Side-chain swaps in an antibody against a DUF4920 protein

The target is a DUF4920 domain-containing protein from Hymenobacteraceae.

Target sequence: MKKHLLPAAVALTLIVGSCTKNAETPQAIAQAPTEKVATYGDTITAEGAITAEKLPSLLASQDSAKAKVATNVLEVCQAKGCWMKVAVEGQEPMRVTFKNYGFFMPKDIVGKEVVFEGVALKDTISVEDQRHFAEDAGKSKEEIAAITKPKPSITFVASGVQVKEGEAKDN

Starting antibody Fv, numbered sequentially along each chain: VH: EVQLVQSGAEVKKPGESLKISCKGSGYGFRGPYIGWVRQMPGKGLEWMGIIDMAYSSARYSPSFQGQVTISADKSITTAYLQWSSLKASDTAMYYCARDRSEIYIDYWGQGTLVTVSS VL: DIVMTQTPLSSPVTLGQPASISCRSSQSLERSEGYNMLSWLQQRPGQPPRLLIYDASNRLSGVPDRFSGSGAGTDFTLKISRVEAEDVGVYYCMQTLEFPWTFGGGTKVEIK

Here is the predicted structure of the unmutated complex.
Amino acid sequence: MKKHLLPAAVALTLIVGSCTKNAETPQAIAQAPTEKVATYGDTITAEGAITAEKLPSLLASQDSAKAKVATNVLEVCQAKGCWMKVAVEGQEPMRVTFKNYGFFMPKDIVGKEVVFEGVALKDTISVEDQRHFAEDAGKSKEEIAAITKPKPSITFVASGVQVKEGEAKDN
Amino acid sequence: EVQLVQSGAEVKKPGESLKISCKGSGYGFRGPYIGWVRQMPGKGLEWMGIIDMAYSSARYSPSFQGQVTISADKSITTAYLQWSSLKASDTAMYYCARDRSEIYIDYWGQGTLVTVSS
Amino acid sequence: DIVMTQTPLSSPVTLGQPASISCRSSQSLERSEGYNMLSWLQQRPGQPPRLLIYDASNRLSGVPDRFSGSGAGTDFTLKISRVEAEDVGVYYCMQTLEFPWTFGGGTKVEIK
Repeated sequence: MKKHLLPAAVALTLIVGSCTKNAETPQAIAQAPTEKVATYGDTITAEGAITAEKLPSLLASQDSAKAKVATNVLEVCQAKGCWMKVAVEGQEPMRVTFKNYGFFMPKDIVGKEVVFEGVALKDTISVEDQRHFAEDAGKSKEEIAAITKPKPSITFVASGVQVKEGEAKDN
Repeated sequence: EVQLVQSGAEVKKPGESLKISCKGSGYGFRGPYIGWVRQMPGKGLEWMGIIDMAYSSARYSPSFQGQVTISADKSITTAYLQWSSLKASDTAMYYCARDRSEIYIDYWGQGTLVTVSS
Repeated sequence: DIVMTQTPLSSPVTLGQPASISCRSSQSLERSEGYNMLSWLQQRPGQPPRLLIYDASNRLSGVPDRFSGSGAGTDFTLKISRVEAEDVGVYYCMQTLEFPWTFGGGTKVEIK
């Protein structure tokens, strides 16, 4: 049996030729979307996303797990957008990177809601890095010297990301 | 404390296979990538490819596509560079390298010298 | 692929005198907002490469302040204000704007 239902895509405004001419708009005009998402990497959906503080339970018996996470962006790499840090309720922020360096985040997304899908990984923060962070935080020499063991953490490599942009705009 | 430790030097004949390794240890950021760089005797540096450790998927520079295989064993934080049939022109120093953050590649292995001669 | 061209190929320098190394890219390395995806590496004899400078001008912690980077877009310069014996080696620029990442051909700094 062949597929029988193919909704004709009435495309939301095509931006092709934005500077050359905008006379044809397929103003086949869905009512303007109430929320626009920007998609990076693989196409994903928001359904079934979990919050980031649930990731440790997925990793309780394994070193990596597939997951879909919804949270907020706290920080983005200002050089290239090659990583972001995202909120984890009640915990330190989680570092997110992107599959194969195949795509990056825009730098202006701090504070926005994000959904991403990929692989969560057990990670380890080295003694060197922990001491560096403690120095930056103004800890005493005694506190820094007490850091002698690697610290477990969780990182994430996303294959697809949606960033909630707010209301859609045509330009 | 962050270290990339490579397997030892190799002396091989043309037509033999070879797999060399790069093991990461002692760092706080698990950047998802380990890359391989070739330096032919007396020559400069050239990227061969990178592997995403989370997905075990590699990207190759065009001149190395189909010439080598880059693979990983995430459970031991190790990347591999492999030839199915070595040529004399594969004689070179091979470095692994890793991005800690911000795409500036600040961790380098000590190198693995591969010598291929009849 | 982005082509990186370094000059000179060799820079023999009297101890204590400056050295200057040029790197030109076949296209702009500016990602956005003044960030340039250009790094400078040092390779001392018999050693692996070592990162000195990233983002064209940012010196990595622990790198002596006699090393400085400048430039933007397609033209970049590494300067060593007073060459010391330990600075002997080959210096490479490297772009990380787009894969495959590419290096310049290298500049050998040596004491004459």

Every structure here, and every gain, loss or tie, comes from computation rather than measurement.

Round 1 pairs heavy F29V with heavy E102Y, and predicted binding is about unchanged. Heavy Phe29 only grazes target Asp123, whereas valine hydrogen-bonds to it through its backbone. At heavy 102, packing moves from target Trp83 to Arg95 and Thr97. Both positions seem to allow some variety, and the starting design remains the reference, the best design so far.

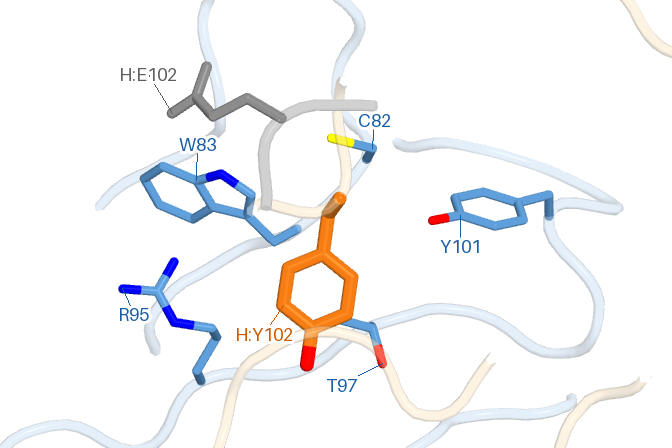
Heavy E102Y near target Trp83, Arg95 and Thr97, with the old binder laid onto the new pose, the old side chain gray, the new orange and target residues blue. The close-ups each come from a single predicted structure, whose polar contacts are dashed; the text counts only contacts that most of the models share.

Round 2 tries heavy P32E and heavy I103L, a pair predicted to be tolerated, without gain. Heavy Pro32 rests on target Val157, while glutamate merely brushes target Arg95. Leucine keeps the isoleucine's contact with target Cys82 but not Lys80. A new salt bridge from heavy Glu102 to that lysine may offset the losses. The reference stays.

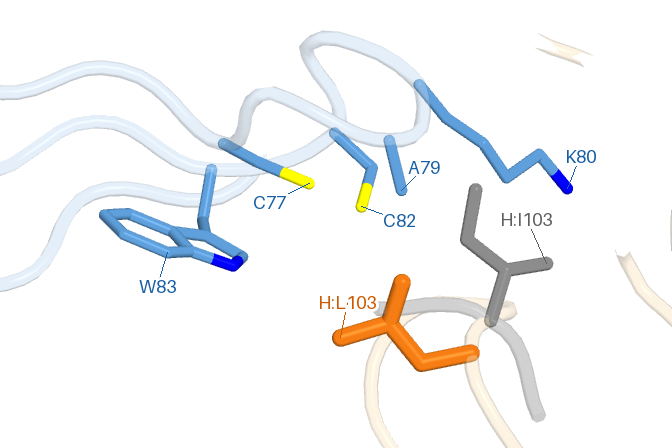
Heavy I103L beside target Lys80 and Cys82.

In round 3, heavy G28K with heavy D52Q makes predicted binding far weaker. Heavy Gly28 lightly touches target Asp123 and Thr124, and heavy Asp52 lies against target Asn100, hydrogen-bonding to its backbone. The variant cannot be placed reliably, so its contacts are unknown. Either longer side chain could be responsible.

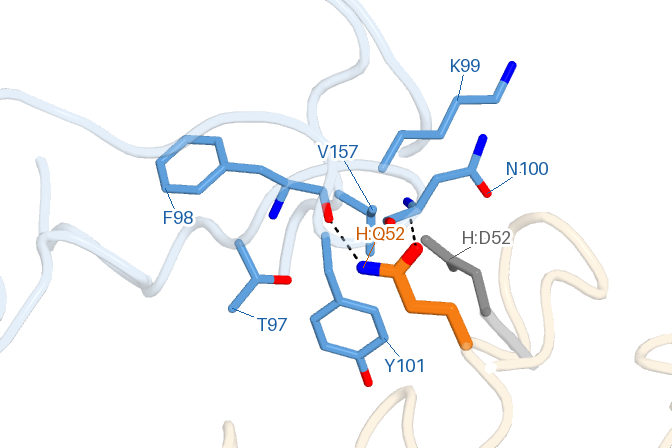
Heavy D52Q near target Lys99, Asn100 and Tyr101.

Round 4 makes one swap, heavy F29D, which is predicted to be severely damaging. The phenylalanine hardly meets target Asp123, and the variant has no dependable pose to inspect. Since valine is tolerated, this position may need a hydrophobic side chain to support its own loop.

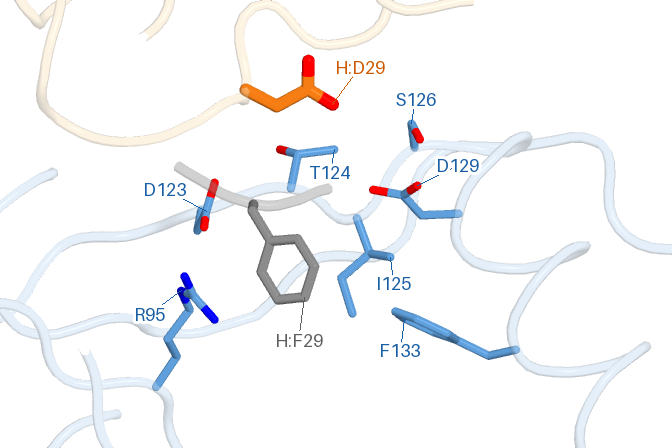
Heavy F29D, laid onto the earlier design's pose, near target Asp123 and Asp129.

With light R31Y in round 5, predicted binding is stronger. The arginine lies against target Lys80. Tyrosine covers both target Ala79 and Lys80 and hydrogen-bonds to the lysine's backbone. A neutral ring probably suits this spot better than a positive charge beside another positive charge. This variant becomes the reference.

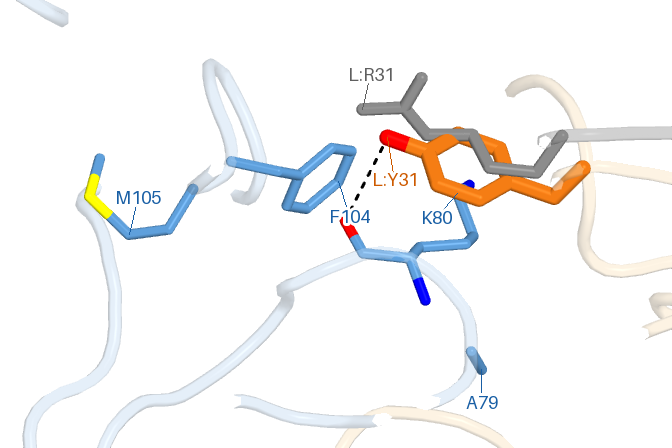
Light R31Y beside target Ala79 and Lys80.

Round 6 combines heavy G31N and heavy S101G, and the pair is predicted to be advantageous. Heavy Asn31 hydrogen-bonds to target Arg95, where glycine had no steady partner. Heavy Gly101, like the serine, only skims the area around target Trp83, but heavy Ile103 now meets target Tyr101. The new bond or a more flexible loop could explain the gain, which comes despite a lost salt bridge between heavy Arg100 and target Asp129. Both swaps are carried forward.

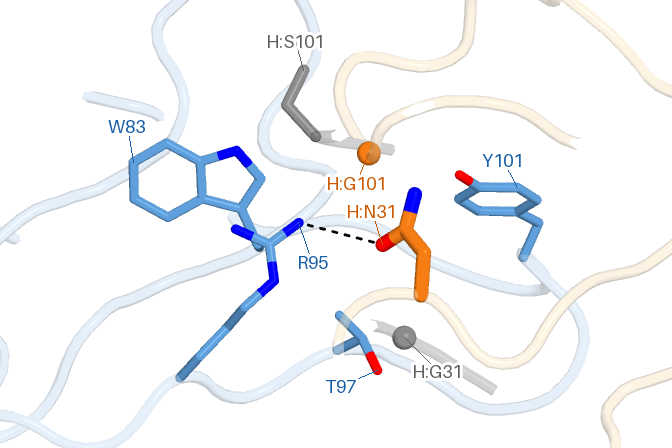
Heavy S101G and G31N near target Trp83, Arg95 and Tyr101.

Predicted binding is weaker in round 7, with heavy Y55F and heavy D99N. Phenylalanine preserves the ring's packing but lacks the hydroxyl, and the hydrogen bonds to the target backbone at Val119 and Val157 disappear. Heavy Asn99 still hydrogen-bonds to target Tyr101, without the aspartate's close packing. Either loss may matter, and neither swap is kept.

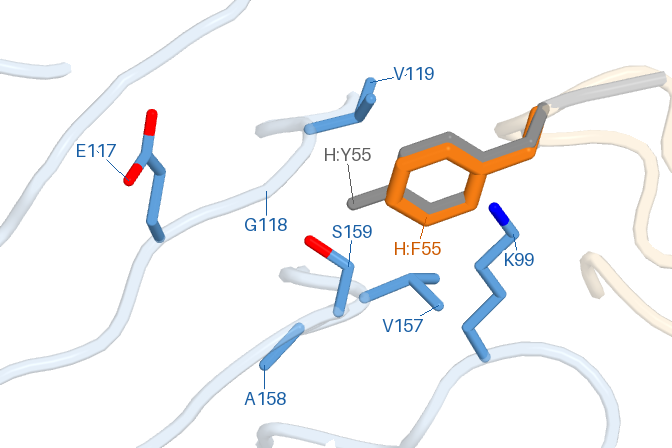
Heavy Y55F among target Lys99, Val119, Val157 and Ser159.

Round 8 introduces heavy R30L and light L60F, giving stronger predicted binding. Heavy Arg30 forms a salt bridge with target Asp129 but also presses against the like-charged target Arg95. Leucine settles on target Leu121 instead. Light Phe60 reaches target His132, where the old leucine had no lasting contact. Relief of repulsion and added ring packing are both plausible causes. The pair joins the reference.

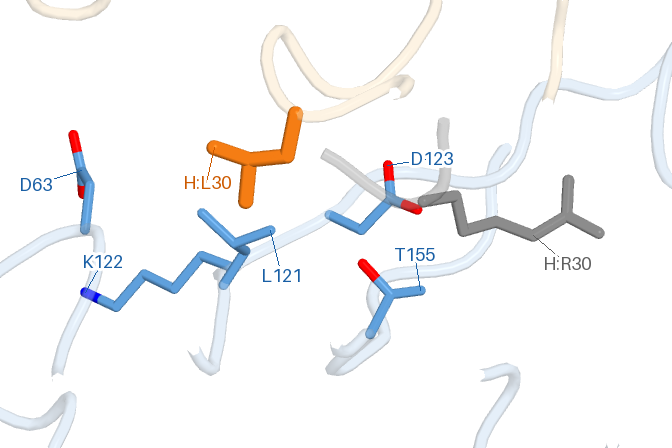
Heavy R30L near target Leu121 and Asp123, with the old binder laid onto the new pose.

Heavy A54M, in round 9, is predicted to be highly damaging. Alanine fits against target Leu121 and Val157. Methionine keeps these and adds target Val119, but heavy Leu30 leaves target Leu121 and heavy Arg100 loses its salt bridge to target Asp123. The extra bulk probably disturbs a snug fit, so touching more residues need not help.

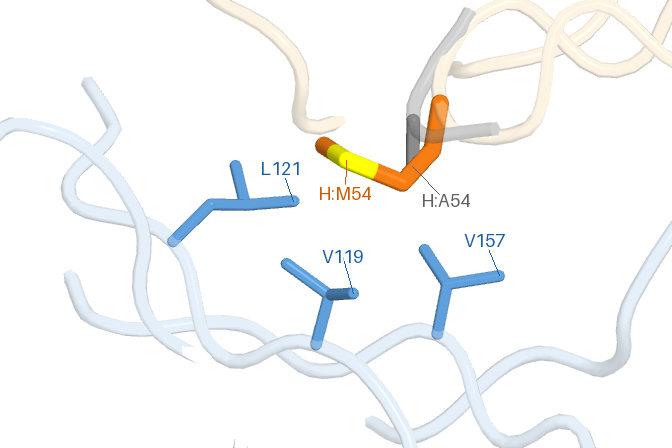
Heavy A54M against target Val119, Leu121 and Val157.

Round 10 brings heavy L30I and light F99L, and predicted binding is much weaker. Heavy residue 30 shifts from target Leu121 to Arg95, Ile125 and Phe133. Light Phe99 leans on target Tyr101, while leucine finds no stable contact. The missing ring may be costly, or isoleucine's branching near the backbone may reshape the heavy loop.

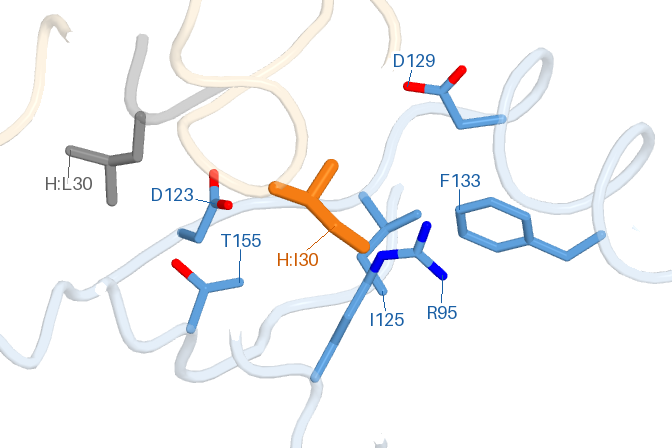
Heavy L30I near target Arg95, Ile125 and Phe133, with the old binder laid onto the new pose.

Light Y35N, the swap in round 11, is predicted to be neutral. Tyrosine rests on target Gln78 and Ala79. Asparagine keeps the alanine contact and hydrogen-bonds to the glutamine's backbone, apparently an even trade. The reference keeps its tyrosine.

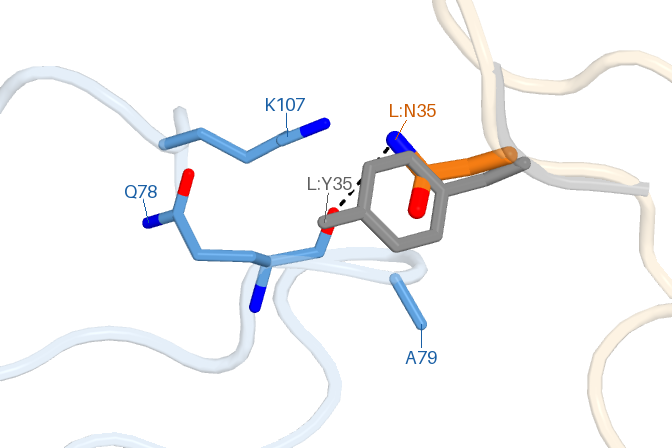
Light Y35N beside target Gln78 and Ala79.

Round 12 tests heavy G28E, which weakens predicted binding. In the reference, the glycine's backbone hydrogen-bonds to target Asp123 and Thr124. Glutamate loses these bonds and only brushes that stretch, including target Asp129. Any side chain may hinder the backbone's close approach, and a negative one may also be repelled by the aspartates.

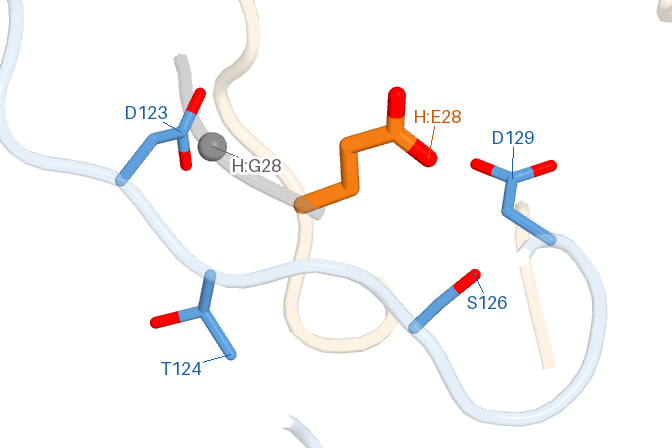
Heavy G28E near target Asp123, Thr124 and Asp129.

In round 13, heavy Y33I and heavy Y55T are together predicted to be very damaging. Heavy Ile33 still touches target Asn100 and Tyr101 but loses the hydrogen bond to the backbone of target Phe98. Heavy Thr55 gives up packing on target Val119 and Ser159, and the bond to the backbone of target Val157. The shorter side chains probably cannot match tyrosine's reach, though their separate costs are unknown.

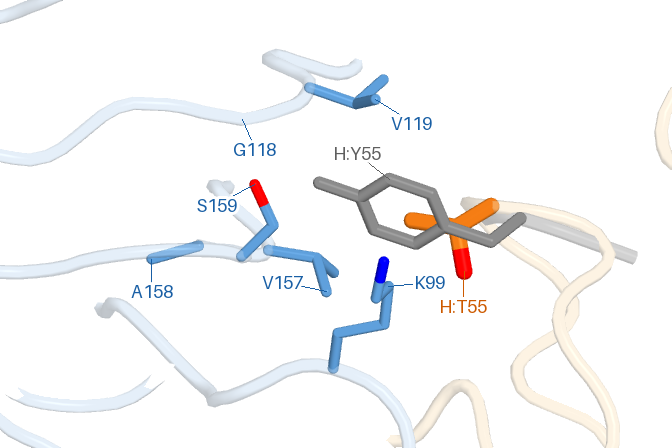
Heavy Y55T among target Lys99, Val119, Val157 and Ser159.

Round 14 couples heavy G101A with heavy E102D, and predicted binding comes out weaker. Alanine turns the glycine's glancing contacts into packing on target Thr97 and a backbone hydrogen bond to target Tyr101, but heavy Ile103 loses its own bond to that tyrosine. Aspartate retains the glutamate's salt bridge to target Arg95 and drops its hydrogen bond to target Trp83. A shifted loop or the shorter acid could be the cause.

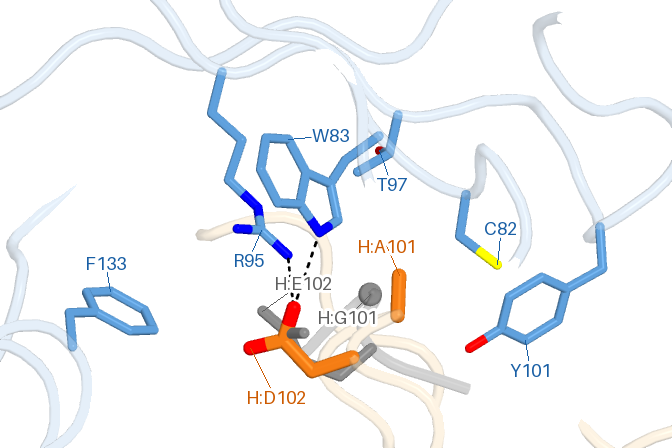
Heavy E102D and G101A near target Trp83, Arg95 and Thr97.

Heavy G28M and heavy G101Y, in round 15, leave predicted binding far weaker. Methionine keeps the glycine's backbone bond to target Asp123 but loses the one to target Thr124. The new heavy tyrosine packs against target Cys82, Trp83, Arg95 and Thr97, which glycine only skimmed, while heavy Leu30, Pro32 and Arg59 lose packing. Bulk at either site may push the neighbouring loops out of place.

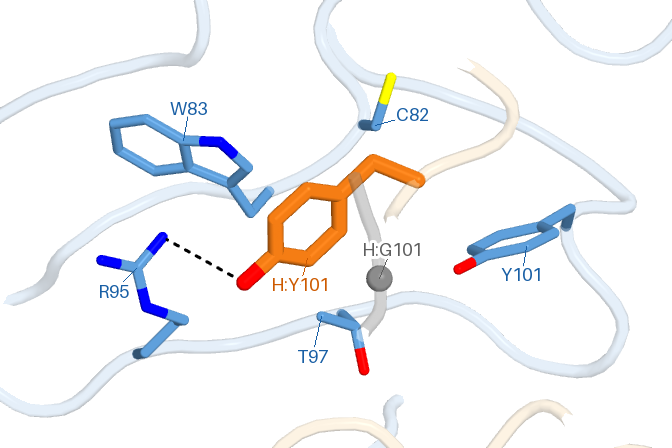
Heavy G101Y among target Cys82, Trp83, Arg95 and Thr97.

The best design is the reference from round 8, carrying heavy R30L, G31N and S101G with light R31Y and L60F. Its predicted binding is far stronger than the starting design's, and its interface is modelled with confidence.

Final sequence: VH: EVQLVQSGAEVKKPGESLKISCKGSGYGFLNPYIGWVRQMPGKGLEWMGIIDMAYSSARYSPSFQGQVTISADKSITTAYLQWSSLKASDTAMYYCARDRGEIYIDYWGQGTLVTVSS VL: DIVMTQTPLSSPVTLGQPASISCRSSQSLEYSEGYNMLSWLQQRPGQPPRLLIYDASNRFSGVPDRFSGSGAGTDFTLKISRVEAEDVGVYYCMQTLEFPWTFGGGTKVEIK

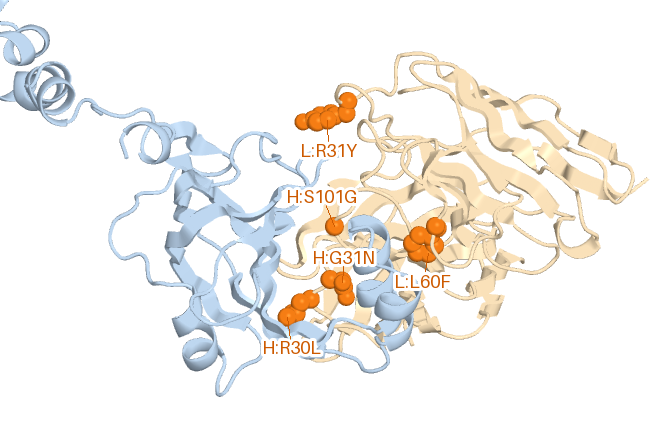
The whole final complex, with the target pale blue, the binder pale orange and side chains that differ from the start as orange spheres.

The predictions favor a binder that surrounds target Asn100 and Tyr101 with aromatic rings (heavy Tyr33, light Phe99 and Trp101), hydrogen-bonding groups (heavy Asp52, Ser57, Arg59 and Asp99) and the hydrophobic heavy Ile103. On the patch formed by target Val119, Leu121 and Val157, they favor a small side chain at heavy 54 and, judging from paired swaps, leucine at heavy 30 and tyrosine at heavy 55. Target Lys80 is better met by tyrosine than arginine at light 31, and a ring at light 60 may help at target His132. Charges are paired where heavy Arg98 and Arg100 face target Asp129 and heavy Glu102 faces target Arg95, although that glutamate appears replaceable.

The predictions also favor glycine at heavy 28, probably glycine at heavy 101, and a hydrophobic residue at heavy 29. They argue against an acid at heavy 28 or 29, bulk at heavy 54, and giving up the heavy tyrosines that hydrogen-bond to the target's backbone.